Designing a nanobody against a Chloroflexota nucleotidyltransferase domain protein

Greasy side chains gain from being buried, while charged and polar ones must be repaid for the water they give up. How does a binder satisfy both on one surface? Our target, a nucleotidyltransferase domain-containing protein from Chloroflexota, poses that problem where a helix, a strand and nearby loops mix leucine, valine and aromatic rings with acids and arginines.

The target sequence: MSTEQGRSQRLQAIVETIVQVARPERVILFGSRAKGTARGESDYDFLVVVRGIRNGREVSRRIYRALLDRKVGAAVDVVVVDAGTLEQHRESPFYIYRQALQEGRVFYDHGRV

The starting nanobody: QVQLVESGGGLVQAGGSLRLSCAASGSSISVFNVGWYRQAPGKQRELVAAILGLVTIKYADSVKGRFTLSRDNAKNTVYLQMNSLKPEDTAVYYCNVRFDRDYWGQGTQVTVSS

The two are predicted to dock like this:
């Protein structure tokens, strides 16, 4: 199995796990992995957009637990945000949302056909 | 590497039925958006039916009530049951999975004669 196939399978497992746990509207990869500047063991950074959540930390905790159980073998950071909160702050320089929306790669979009 | 193989196309008379299959390898299709598109000669590729994520299914208006999309996660396969076929359904049908990019099958020809 090539290194590229192994990375693709790992990324797929991460996104599958996030979708199963959080049932999100969108999952967006951002940071160095999305920009193509990642080296080796860089973290996978995801923005996970969910509708109608009150406690993003609880959703994040469940995602991390599921990723650990699946043994994906990579460092994964997730930021879980309510869809309304994301829209409210999407242009703010004080949140990572702008960076994720501008530079990110969408790996899951519930509404896209 | 994700690969999609369509099957089940062919020649059928109007009013007939066909079942298309799309077998995926190199990736699970259990949570990703998957579906069927079609392209008739001289026309743009258009959506036929898609499963969005885990459970939501969307159909083009022109096929609602006649076509049924389903997914068998154990077989990693998506099916399109096409009933009450019309000559207007004649096209090459393509399977699609959306992940880090769009993955497409080779297409399977469906020809509906009057």
């Amino acid at each position: 199995m090539s290194t590229e196939q192994g990375r693709s399978q790992r990324l797929q497992a991460i996104v599958e796990t996030i979708v199963q746990v959080a049932r999100p509207e969108r999952v967006i990869l951002f940071g160095s992995r999305a920009k193509g500047t990642a080296r080796g063991e860089s973290d996978y950074d995801f923005l996970v957009v969910v509708r109608g959540i009150r406690n993003g930390r609880e959703v994040s905790r469940r995602i991390y637990r599921a990723l650990l159980d699946r043994k994906v073998g990579a460092a994964v950071d997730v930021v879980v945000v309510d869809a309304g909160t994301l829209e409210q702050h999407r242009e703010s320089p004080f949140y990572i949302y702008r960076q994720a929306l501008q530079e990110g790669r969408v790996f899951y979009d519930h509404g896209r056909v | 590497q994700v690969q999609l193989v369509e099957s089940g196309g062919g020649l059928v008379q109007a009013g007939g039925s066909l079942r298309l299959s799309c077998a995926a390898s190199g990736s699970s299709i259990s949570v990703f958006n998957v579906g069927w598109y079609r392209q008739a000669p001289g026309k743009q590729r258009e959506l036929v039916a898609a499963i969005l994520g885990l459970v939501t299914i969307k159909y083009a208006d022109s096929v609602k009530g006649r076509f049924t999309l389903s997914r068998d996660n154990a077989k990693n396969t998506v099916y399109l049951q096409m009933n009450s076929l019309k000559p207007e359904d004649t096209a090459v049908y393509y399977c699609n999975v959306r992940f880090d990019r769009d993955y497409w099958g080779q297409g399977t020809q469906v020809t509906v004669s009057s």

Residues are numbered sequentially along each chain, not by an antibody scheme. Each mutant carries one swap and is compared with the template, the best design so far. All structures and binding effects here are computed, and only experiments could confirm them.

1. What does S28H do in the nanobody's first binding loop, CDR1? Predicted affinity decreases sharply. S28 hydrogen-bonds to the target's E16 and, through its backbone, to the target's Q12. The mutant has no reliable modelled placement, so we can only infer that a ring is too bulky for a spot where serine lies close against the helix.

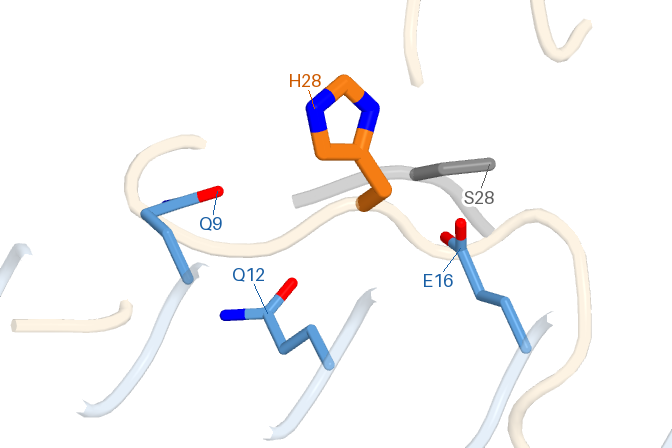
S28H near the target's Q9, Q12 and E16, with the old side chain gray, the new one orange and target residues blue. Throughout, dashed lines are the polar contacts of just the one model drawn; the discussion ignores those that don't recur across predictions.

2. What about N33G, further along CDR1? This swap is expected to hurt. N33 hydrogen-bonds to the target's backbone at D109 and R112, and glycine has no side chain to offer those partners. The mutant's position is uncertain, but a lost polar anchor is a plausible cause.

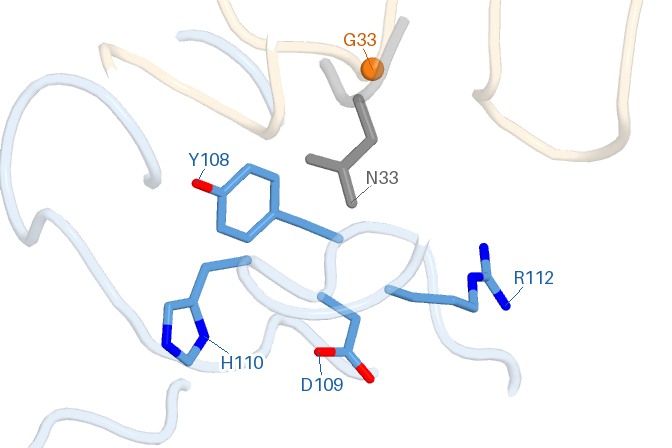
N33G beside the target's Y108, D109, H110 and R112.

3. How does S28Y fare? It is predicted to destabilize the complex severely, and no dependable binding arrangement emerges. Tyrosine keeps a hydroxyl but holds it much farther from the backbone, probably too far to copy serine's bond to the target's E16. As with histidine, size looks like the trouble.

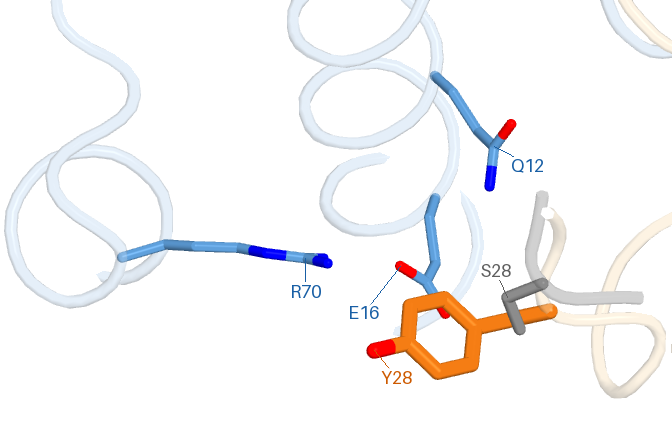
S28Y with the target's Q12, E16 and R70.

4. What follows from D100G in CDR3? The modelled interaction gets much weaker. D100 rests against the target's F107, and the glycine mutant cannot be placed with confidence. Glycine removes a contact surface and a negative charge while making the loop more flexible, and any of these could contribute.

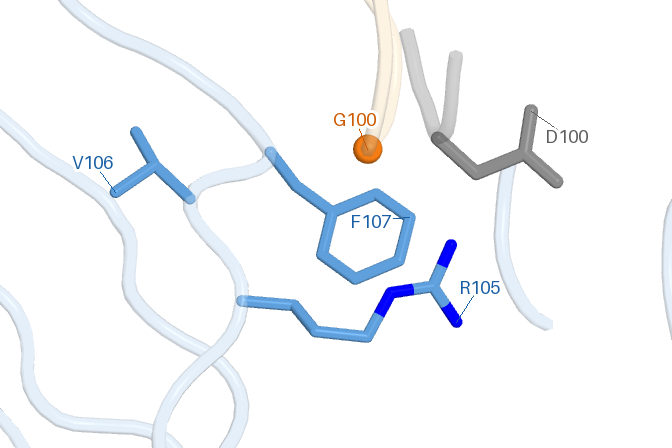
D100G next to the target's R105, V106 and F107.

5. Does T56Q in CDR2 make a difference? Yes, it is expected to hurt. T56 only grazes the target's H110, and the mutant's placement is unresolved, so the contacts do not explain the loss.

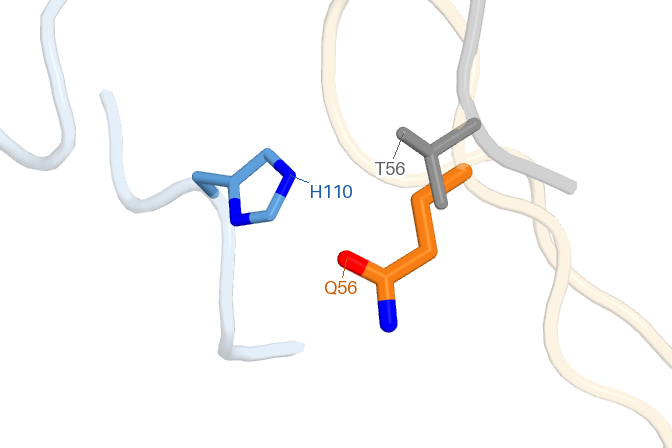
T56Q and the target's H110.

6. What happens with N33S? Predicted affinity decreases, with no clear docking geometry. Serine can form hydrogen bonds, but it is shorter than asparagine and lacks the amide. Taken with the glycine mutant, this suggests that reaching the target's backbone at D109 and R112 takes more than a small side chain.

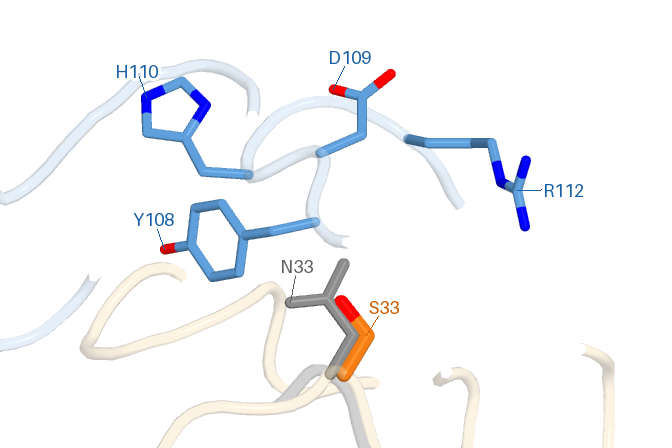
N33S alongside the target's Y108, D109, H110 and R112.

7. And R98Y in CDR3? This swap is predicted to stabilize the complex. R98 packs against the target's R112 and V113 and hydrogen-bonds to the V113 backbone, but it brings its positive charge close to that of R112. Y98 keeps the R112 packing, and trades the V113 contacts for packing on the target's V106 and a hydrogen bond to its backbone. Relief of repulsion probably contributes, and an aromatic ring is a good neighbour for arginine. R98Y joins the template.

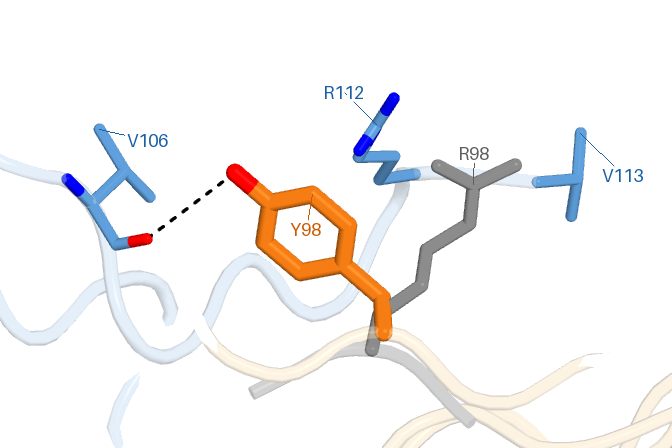
R98Y among the target's V106, R112 and V113.

8. Where does G53R in CDR2 take us? It is expected to hurt badly. G53 just brushes the target's Y108 and H110, and the mutant finds no trustworthy position. Arginine may need room that is not there, or the loop may depend on a backbone shape that glycine adopts most easily.

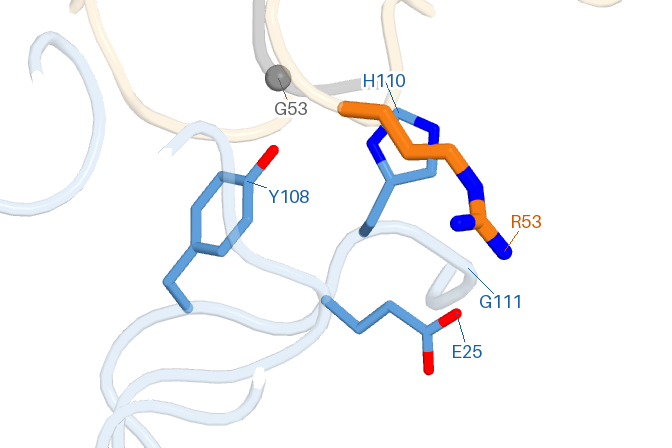
G53R laid onto the template's pose, near the target's E25, Y108, H110 and G111.

9. What does G53T give? Again the modelled interaction gets far weaker, and the placement is uncertain. Threonine is neutral and much shorter than arginine, so charge and length cannot be the whole story. Even a compact side chain may crowd the target's Y108 and H110 or strain the loop.

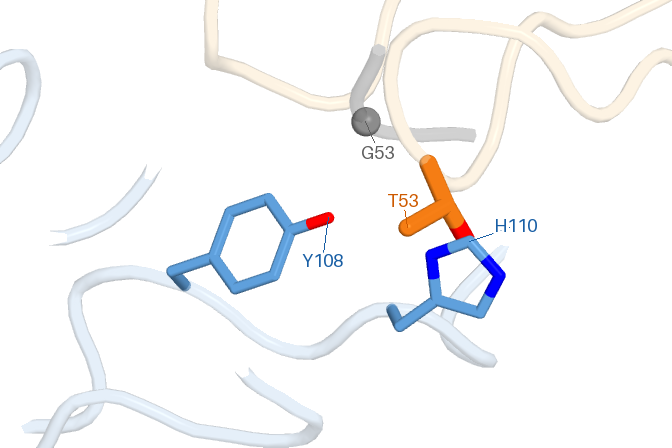
G53T overlaid on the template's pose, with the target's Y108 and H110.

10. How about L54Y, next door in CDR2? Predicted affinity decreases. Both leucine and tyrosine lie against the target's R23, but CDR1 contacts change: the binder's F32 gains packing on the target's E16, while the binder's S30 loses its hydrogen bond to E16. The larger ring may shift how the nanobody sits.

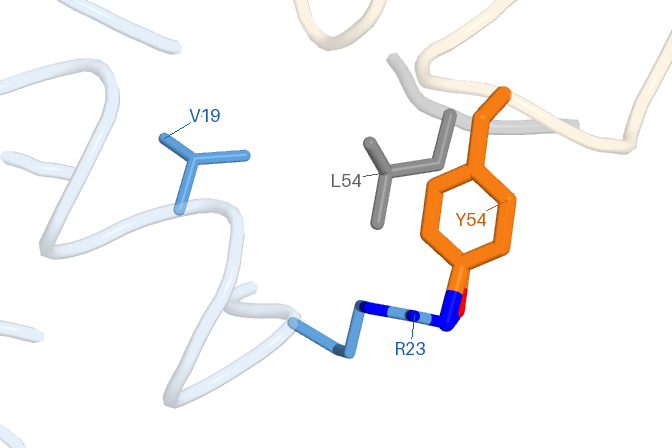
L54Y beside the target's V19 and R23.

11. What is the effect of S27N in CDR1? The modelled interaction is essentially unchanged. In this template S27 makes only glancing contact with the target's Q12, whereas asparagine packs against it. An added contact need not mean added affinity, and the template keeps serine.

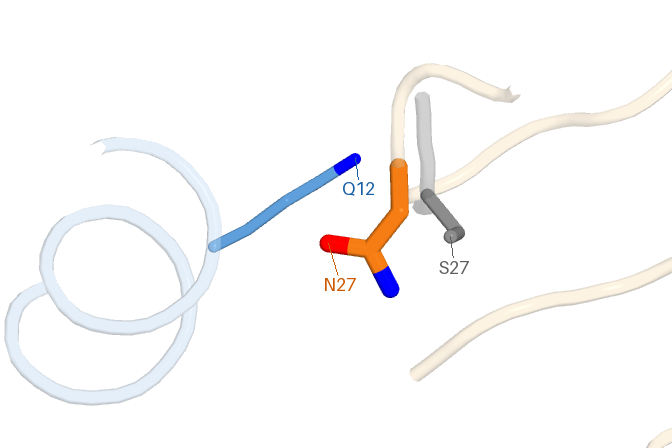
S27N and the target's Q12.

12. What comes of G53S? It is predicted to destabilize the complex greatly, leaving no well-defined arrangement. Serine is a very small addition, yet it fares like threonine and arginine. The likeliest reading is that this position, beside the target's Y108 and H110, needs glycine's lack of bulk or its backbone freedom.

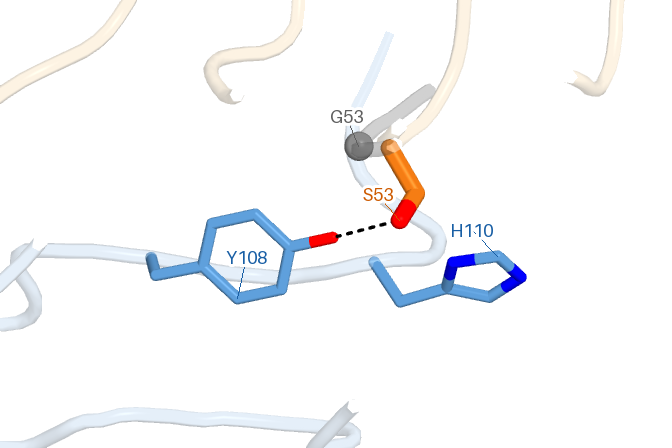
G53S near the target's Y108 and H110.

13. What should we make of L54R? This swap is expected to hurt. Leucine's packing on the target's R23 gives way to two positive charges side by side, and new contact between the binder's F32 and the target's E16 does not rescue it. Repulsion is a likely cost, though the neutral tyrosine mutant suggests that leucine's shape matters too.

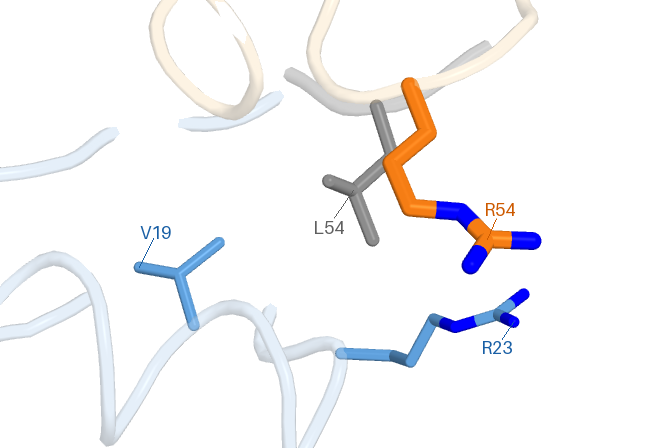
L54R with the target's V19 and R23.

14. And V55D, also in CDR2? Predicted affinity increases greatly. V55 has no consistent contact with the target, while D55 forms a salt bridge with the target's R23. The gain probably comes from giving that arginine an oppositely charged partner at a position that had offered it nothing. The template now carries R98Y/V55D.

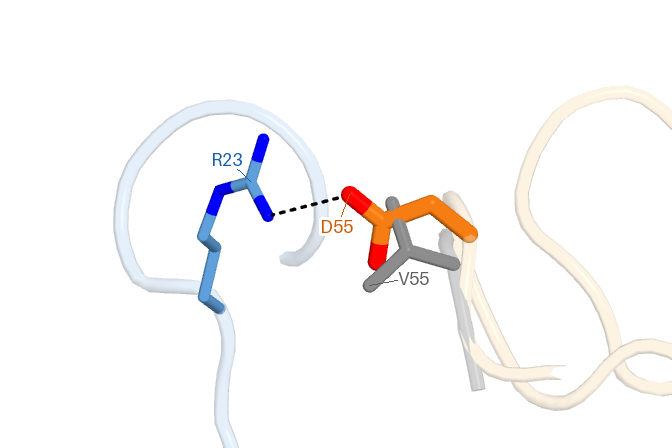
V55D and the target's R23.

15. How does L54Y behave on this template? The modelled interaction gets weaker. L54 here packs against the target's Q20 and R23, but tyrosine keeps only R23, and the neighbouring D55 loses its salt bridge. The binder's F32 picks up the target's E16 and Y108, apparently too little in return. On both templates, then, the ring costs a polar interaction made by another residue.

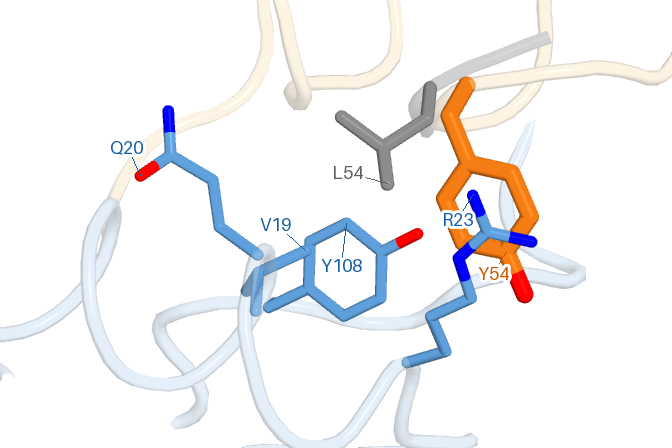
L54Y among the target's V19, Q20, R23 and Y108.

16. What does F99W do in CDR3? It is predicted to destabilize the complex. Phenylalanine and tryptophan touch the same target residues, L11, Q12, V15 and F107, so the contacts alone give no explanation. Perhaps this largely hydrophobic patch between helix and strand fits the smaller ring better.

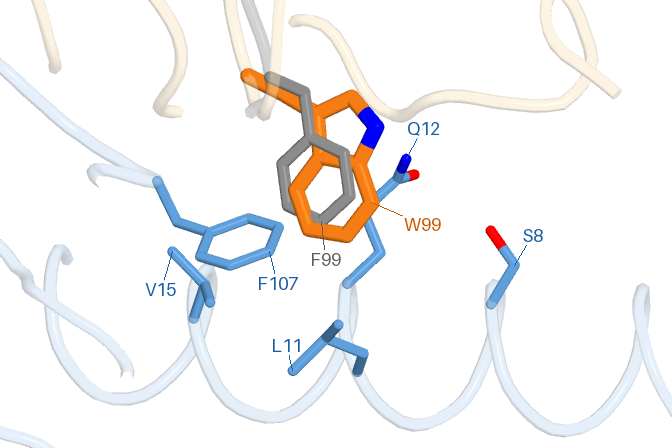
F99W with the target's S8, L11, Q12, V15 and F107.

17. What changes with S27H? Predicted affinity stays about level. In this template S27 hydrogen-bonds to the target's Q12; histidine packs on it instead, and the binder's F32 gains contact with the target's E16. As with asparagine, the position seems tolerant, quite unlike its neighbour S28. Serine stays.

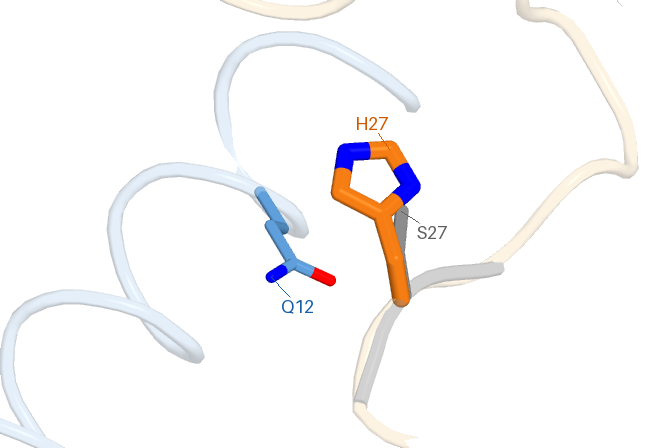
S27H next to the target's Q12.

18. What is the result of D55H? It is expected to hurt. The salt bridge to the target's R23 dwindles to a faint touch, as befits a mostly neutral side chain. The binder's S30 also loses its bond to the target's E16, and its L54 loses the target's Q20, although its F32 gains E16. This supports the inference that negative charge is what makes position 55 useful.

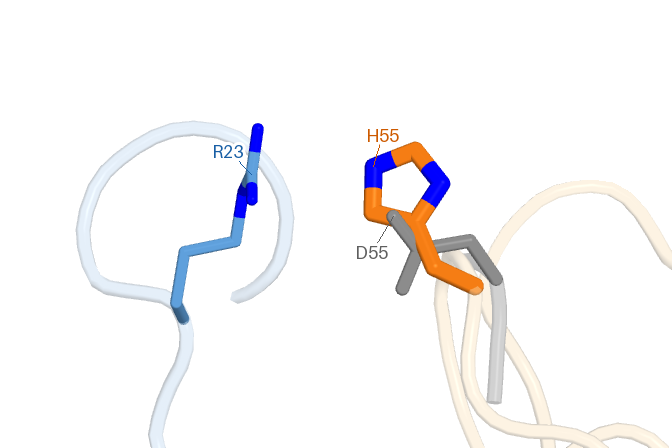
D55H beside the target's R23.

The best design overall is R98Y/V55D, with a predicted affinity far above that of the starting nanobody, though its modelled interface is only moderately certain.

Its sequence: QVQLVESGGGLVQAGGSLRLSCAASGSSISVFNVGWYRQAPGKQRELVAAILGLDTIKYADSVKGRFTLSRDNAKNTVYLQMNSLKPEDTAVYYCNVYFDRDYWGQGTQVTVSS

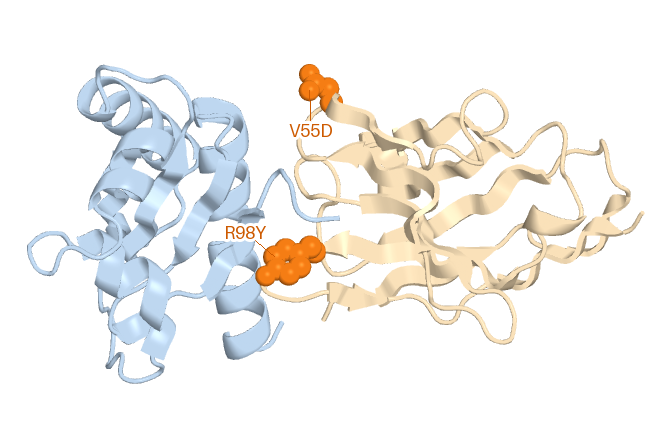
The final complex, with the target pale blue, the binder pale orange and the side chains that differ from the start as orange spheres.

So what does this target want from a binder? The predictions favor acidic or neutral partners for its arginines. In the final model, the binder's D55 pairs with the target's R23, D100 with R105 and D102 with R112, although position 102 is untested. The binder's Y98 adds an uncharged ring against R112 and a hydrogen bond to the target's V106 backbone.

Along the target's helix, the predictions favor a small polar serine at binder position 28 for Q12 and E16, phenylalanine at 99 for the patch around L11, V15 and F107, and leucine at 54 against Q20 and R23. They also favor asparagine at 33 to reach the backbone of the target's D109 to R112 stretch, glycine at 53 and threonine over glutamine at 56. Position 27 accepts asparagine or histidine without gain.

What the predictions advise against is positive charge facing R23 or R112, larger rings at binder positions 28, 54 and 99, a side chain at 53, and trimming back N33 or D100.